# Mutating a minibinder against a phage tail fiber protein

Our target was a tail fiber protein from Ermolyevavirinae, or possibly one domain of it.

Target sequence: MKVNISGSWKNGVPWVNIGGTWRKGIATWVNISGTWKKMAYSINKIVFTQPIVDTSYAGAERYGTVDINKFTMTPSEYPCTGLKFYTWLKEWAPAPKDAWIDILVKDEEESLRLYNTLRAGKTGIILKGTGTTNAWFNSSNATFERFSASGDVRITPKDKAILFLFLKRNRGQTIEMTVNINE

The starting design was a minibinder of 69 residues: MPGYSPEDEAARRRVLELLARLRREVRRDKGGPAAKAVAKEIWAVVDRIEDDRLYVRMIRGARDIIYPD

Structure prediction before any mutation:
Amino acid sequence: MKVNISGSWKNGVPWVNIGGTWRKGIATWVNISGTWKKMAYSINKIVFTQPIVDTSYAGAERYGTVDINKFTMTPSEYPCTGLKFYTWLKEWAPAPKDAWIDILVKDEEESLRLYNTLRAGKTGIILKGTGTTNAWFNSSNATFERFSASGDVRITPKDKAILFLFLKRNRGQTIEMTVNINE
Amino acid sequence: MPGYSPEDEAARRRVLELLARLRREVRRDKGGPAAKAVAKEIWAVVDRIEDDRLYVRMIRGARDIIYPD
Repeated sequence: MKVNISGSWKNGVPWVNIGGTWRKGIATWVNISGTWKKMAYSINKIVFTQPIVDTSYAGAERYGTVDINKFTMTPSEYPCTGLKFYTWLKEWAPAPKDAWIDILVKDEEESLRLYNTLRAGKTGIILKGTGTTNAWFNSSNATFERFSASGDVRITPKDKAILFLFLKRNRGQTIEMTVNINE
Repeated sequence: MPGYSPEDEAARRRVLELLARLRREVRRDKGGPAAKAVAKEIWAVVDRIEDDRLYVRMIRGARDIIYPD
């Protein structure tokens, strides 16, 4: 949400008091022709912080599926309940067959909003490691899918090797993933 | 752009040779022992590459051979 302070527009996060307790508002609603529409989250991005670990090595996979069941999220109120980095690499193969990121947002409206923002936006998803290997995915170099039954939003790099290399070189380390949710 | 280290440039040339061999072996017998041996050598060379863009280019080349869309 933008607020004007002394002639300058600033990003602001609304707070509401419920029963004597202040709570950070994460969404703004606006009425358009009798219909309430969610205008935007109070912030423009979500930051996920998580370790990259090799949690599975089944069959002939070399770096396996990176199953990240633990993460922290800023702001913590965003309705994401799951985050997975996936690669599929058979031991004999000189390249990953598949790679993607799943962001599970069970709230249907927020899942749709995330999906549409990622598809339309230029900024997308920024992956920062602890070293020099980073990655960036947006509509120019990735495709986006939404699975209505689960609410998953899937980001599939056009070049699987970019995500594979990021995960390989940050294995065992904490990374940050910044996702734009309002552009 | 050119400007890779001598080691990365040598790796690039070697991987390009190996990719040509991989294409032939995959056509002959995808997943067979010859293709697997070439794939193993590709990984050995690629694992030494320090430049991230070169790494990605080489692996993309291999992917296009074994998982054509």

The site on the target had two main parts. One ran from W88 to K97, mostly as a loop that included K90, E91, W92, A93 and P94. The other was a helix carrying A161, I162, F164, L165, K168 and R169, with D159 just before it and T133 on a neighboring loop.

Every structure here, and every gain, loss or tie, was computed rather than measured. Each trial was compared with the best design up to that point, which we call the parent sequence.

## 1. K30A and K40R

We began with two binder lysines. K30, in a loop, lay against the target's W92, while K40, in helix 2, had no lasting partner. With K30A and K40R together, predicted affinity rose, and both mutations entered the parent sequence.

A30 made no steady contact, but R40 formed a salt bridge with the target's E91 and leaned on W92. Farther away, the binder's Y67 picked up the target's K90, while W43 lost F164. The new salt bridge was a tempting explanation, but this trial could not separate the two mutations.

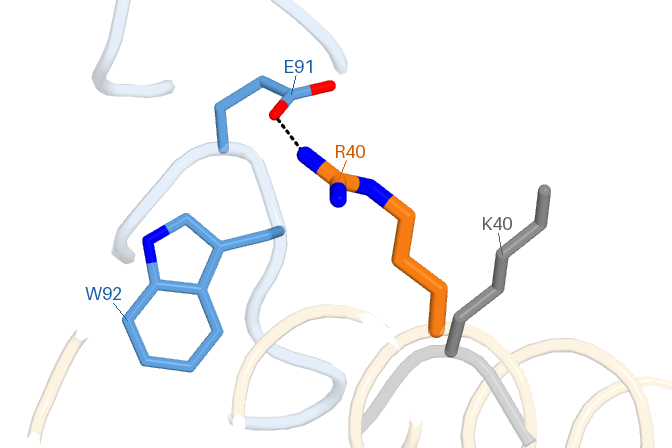
K40R beside the target's E91 and W92, with the old side chain in gray, the new one in orange and target residues in blue. Only one of the repeated predictions is pictured each time, with dashes for its possible hydrogen bonds; the text goes by what most predictions agree on, which may be fewer bonds.

## 2. Y67R

Near the binder's C terminus, Y67 rested on the target's K90, P96 and K97 and hydrogen-bonded to the backbone of K90 and A95. Y67R was expected to be a much weaker binder and was dropped.

The variant could not be placed reliably on the target. Arginine probably suited this spot poorly because it removed a flat packing surface and brought positive charge between two lysines.

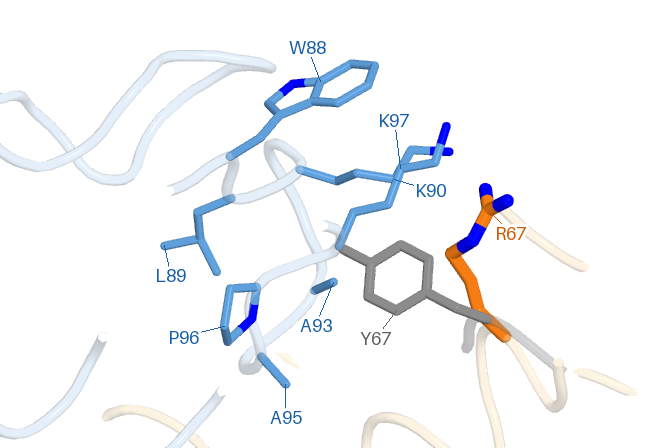
Y67R with the target's W88, K90, A95, P96 and K97.

## 3. W43I

The binder's W43, in helix 2, sat against A93 and P94 of the target loop. W43I came out ahead in the prediction and joined the parent sequence.

Isoleucine touched the same two residues, so the contacts did not explain the gain. Perhaps a smaller side chain simply fitted more easily against the loop.

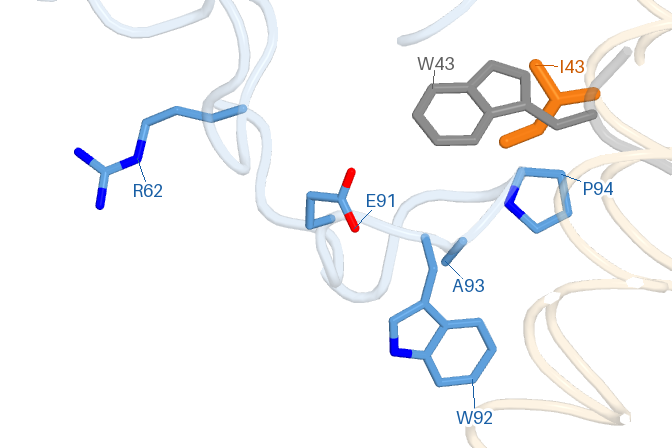
W43I next to the target's W92, A93 and P94.

## 4. G31L

G31, in a binder loop, only grazed the target's W92. G31L left predicted affinity about level and was not kept.

Leucine did pack against W92, but the binder's I66 lost A93 and P94, and Y67 lost its hydrogen bond to the K90 backbone. Gains and losses may have cancelled.

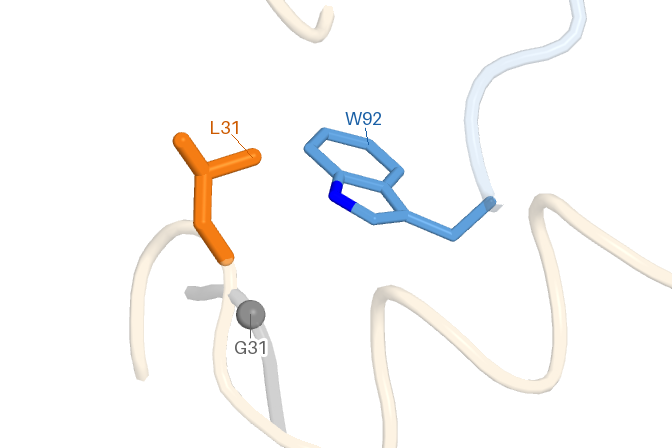
G31L beside the target's W92.

## 5. Y55V and I59Y

Y55V and I59Y moved a tyrosine one turn along the binder's helix 3. Y55 had touched the target's L165, and I59 had touched P94, A95 and A161. The predicted effect was neutral, so the parent sequence stood.

V55 still reached L165, and Y59 kept the old partners while adding F164 and L165. This hydrophobic patch seemed to tolerate a redistribution of bulk without rewarding it.

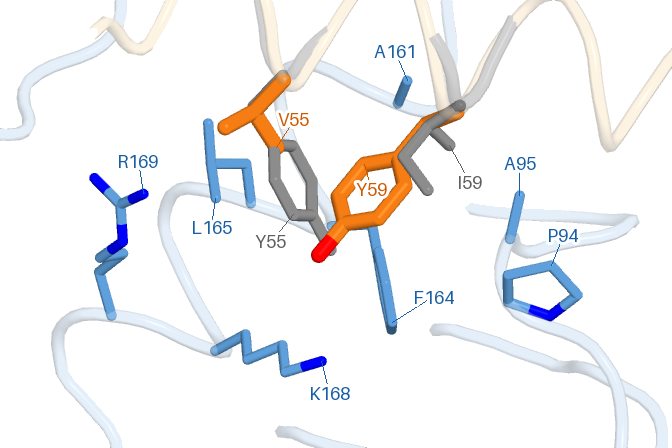
Y55V and I59Y with the target's P94, A95, A161, F164 and L165.

## 6. A39V

In helix 2, the binder's small A39 lay against the target's W92. With A39V, predicted affinity fell sharply, and alanine stayed.

No dependable complex emerged. There may have been room here for only a methyl group, and branched valine is also less favorable in a helix than alanine.

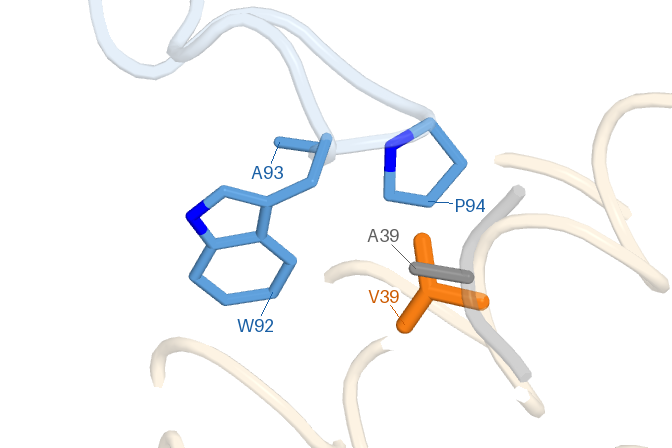
A39V near the target's W92, A93 and P94.

## 7. D47K

The binder's D47, also in helix 2, formed a salt bridge with the target's K168. D47K came out far behind in the prediction and was discarded.

Its position on the target was uncertain. Reversing the charge presumably turned attraction to K168 into repulsion, with the target's R169 also close by.

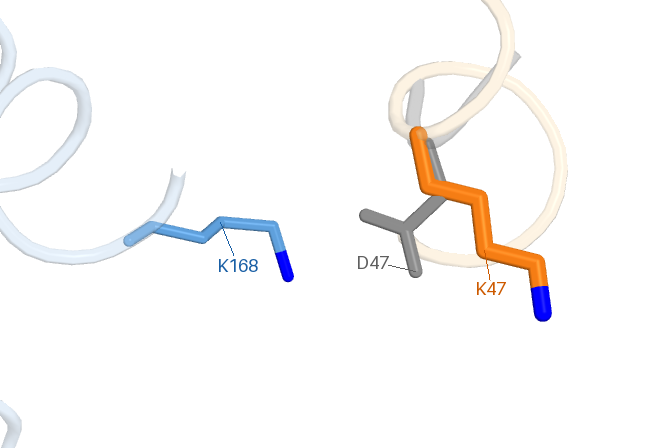
D47K, laid onto the earlier design's pose, with the target's K168.

## 8. K36W and D47E

K36W replaced a helix 2 lysine that rested on the target's W92, and D47E lengthened the acid paired with the target's K168. The predicted effect was strongly negative, and neither was retained.

There was no trustworthy arrangement to inspect. Tryptophan might have crowded W92, or glutamate, despite keeping the charge, might have had the wrong reach. Either mutation could have been responsible.

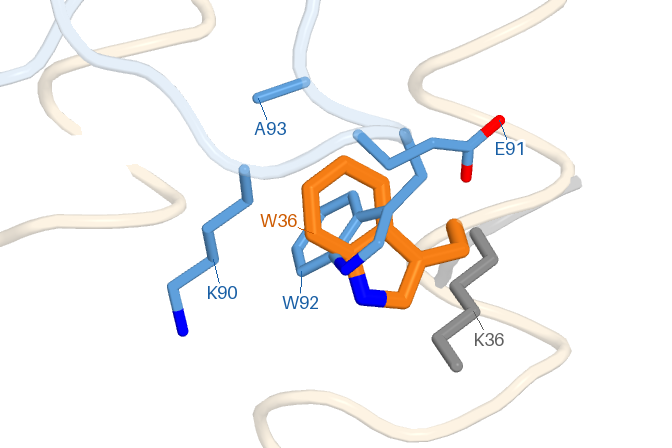
K36W, superimposed on the earlier design's pose, near the target's K90, E91, W92 and A93.

## 9. D47S and I59F

D47S removed the binder's charge opposite K168, while I59F enlarged the side chain touching the target's P94, A95 and A161. This variant was expected to be a far weaker binder and was set aside.

The model found no convincing way to dock it. Since position 59 had accepted a ring in trial 5, suspicion fell on the missing aspartate, although that earlier ring had come with a smaller residue at 55.

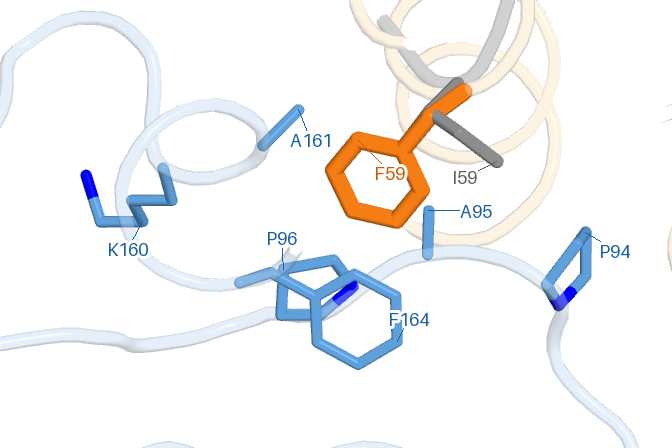
I59F, placed on the earlier design's pose, among the target's P94, A95, A161 and F164.

## 10. D47R and E50K

D47R and E50K turned two binder acids into bases. D47 had paired with the target's K168, and E50, in the following loop, had just brushed R169. Predicted affinity fell steeply, leaving the parent sequence unchanged.

The binding mode was unresolved. Two new positive charges facing a basic patch were probably unfavorable, though E50K's share remained unknown.

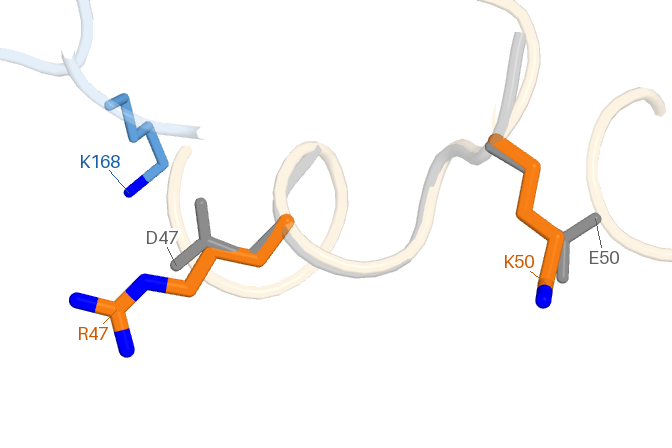
D47R and E50K, overlaid on the earlier design's pose, with the target's K168.

## 11. I49S and Y55L

The binder's loop residue I49 hydrogen-bonded through its backbone to the target's R169, and Y55 lay on L165. Together, I49S and Y55L came out far behind in the prediction and were rejected.

No reliable placement was found. Serine has the same backbone groups, so the hydrogen bond alone did not explain this. Isoleucine may have helped hold the loop in shape, but Y55L could not be excluded.

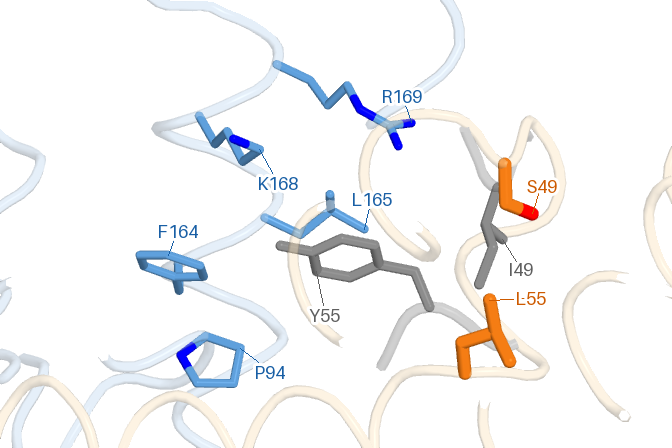
I49S and Y55L, set onto the earlier design's pose, near the target's F164, L165, K168 and R169.

## 12. R40K

R40K restored the binder's original lysine where arginine had formed a salt bridge with the target's E91. Predicted affinity was essentially unchanged, and R40 remained.

Lysine lay against W92 without that bridge. The E91 pairing therefore seemed to add little, which cast doubt on it as the explanation for trial 1.

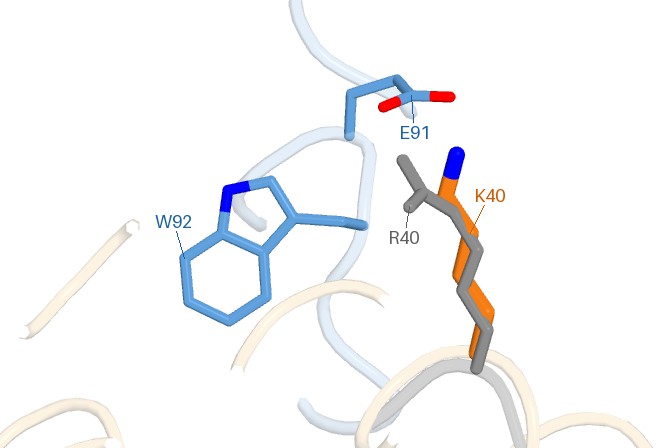
R40K beside the target's E91 and W92.

## 13. G31E and R60N

G31E put an acid at the binder loop position that skimmed the target's W92. R60N, in helix 3, replaced an arginine salt-bridged to the target's D159. The predicted effect was positive, and both passed into the parent sequence.

E31 formed a salt bridge with the target's K90, and N60 hydrogen-bonded to D159. The binder's I59, A62 and R63 also gained packing on F164, P94 and A95, respectively. Both mutations made the binder more negative, which may have suited this lysine-rich site, but neither was tested alone.

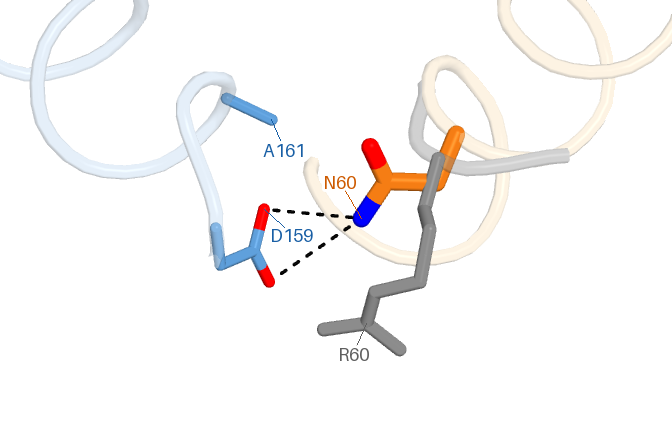
R60N with the target's D159 and A161.

## 14. D47E and I49E

D47E and I49E placed two glutamates opposite the target's basic pair, where the binder's D47 had bridged to K168 and the I49 backbone had bonded to R169. The variant was expected to be a much weaker binder and went no further.

Its docking was too uncertain to interpret. Complementary charge was apparently not enough, and aspartate's shorter reach, isoleucine's hydrophobic bulk, or both may have mattered.

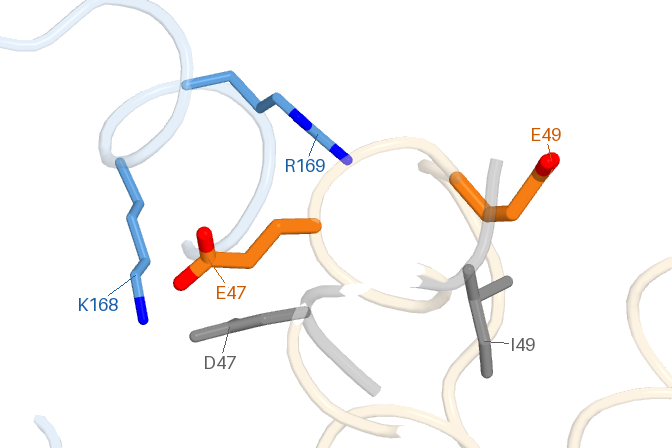
D47E and I49E facing the target's K168 and R169.

## 15. K36M and R40F

In the binder's helix 2, K36 and R40 both lay on the target's W92, and R40 also paired with E91. K36M and R40F made both positions hydrophobic. Predicted affinity fell a long way, so neither was carried forward.

No well-defined complex was obtained. Lysine and arginine may have suited this edge because their stems could cover the tryptophan while their charged tips stayed in water.

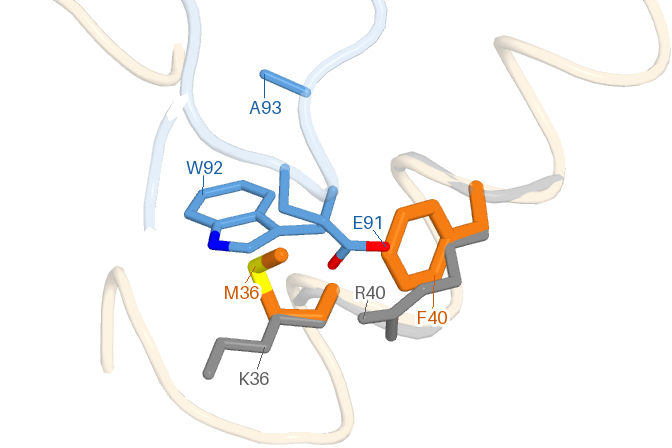
K36M and R40F, mapped onto the earlier design's pose, near the target's E91, W92 and A93.

## 16. I43Q

I43Q put a polar side chain where the binder's isoleucine touched the target's A93 and P94. It came out roughly even in the prediction, and I43 stayed.

Glutamine kept only P94, while the binder's E31 gained contact with W92. Alongside trial 3, this suggested that being smaller than tryptophan mattered more here than being hydrophobic.

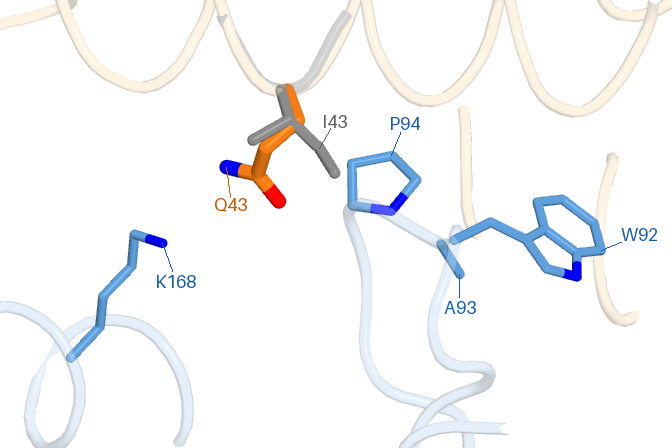
I43Q near the target's W92, A93 and P94.

## The resulting design and what the target wants

The best design came from trial 13 and carried K30A, G31E, K40R, W43I and R60N. It was expected to be a much stronger binder than the starting design, and its interface was modelled with confidence.

Final sequence: MPGYSPEDEAARRRVLELLARLRREVRRDAEGPAAKAVAREIIAVVDRIEDDRLYVRMINGARDIIYPD

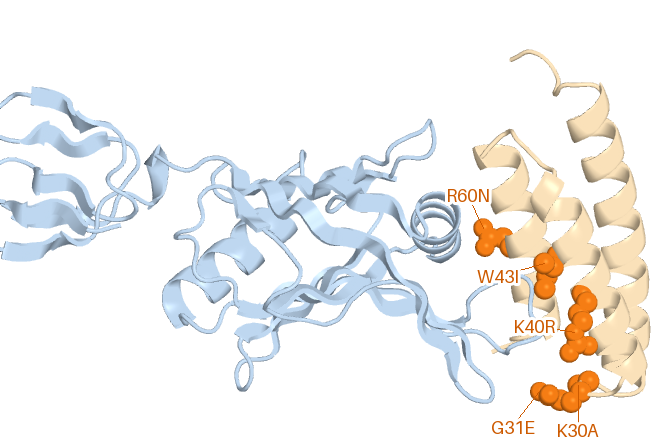
The whole final complex, with the target in pale blue, the binder in pale orange and side chains that differ from the start as orange spheres.

Along the target's loop, the predictions favored a small alanine at binder position 39, a medium-sized residue at 43 and tyrosine at 67. They also favored keeping long, basic side chains at 36 and 40 over W92, although those replacements that lost ground were all paired mutations. The binder's I42, A62, R63 and I66 lined this loop too, but were never varied.

Along the target's helix, they favored aspartate at binder position 47, opposite K168. Every variant lacking it fared much worse, though only D47K was tested alone. Keeping I49 near R169 also looked prudent. The binder's Y55, V56 and I59 covered the hydrophobic patch around A161 and L165, while the untested D52 linked T133 and R169. At the margins, binder E31 and N60 were favored as a pair, facing K90 and D159.

The predictions argued against new positive charge facing the target's lysines, extra bulk at binder position 39 and an all-hydrophobic cover for W92. They also gave no reason to add contacts for their own sake, since a close fit appeared to matter more.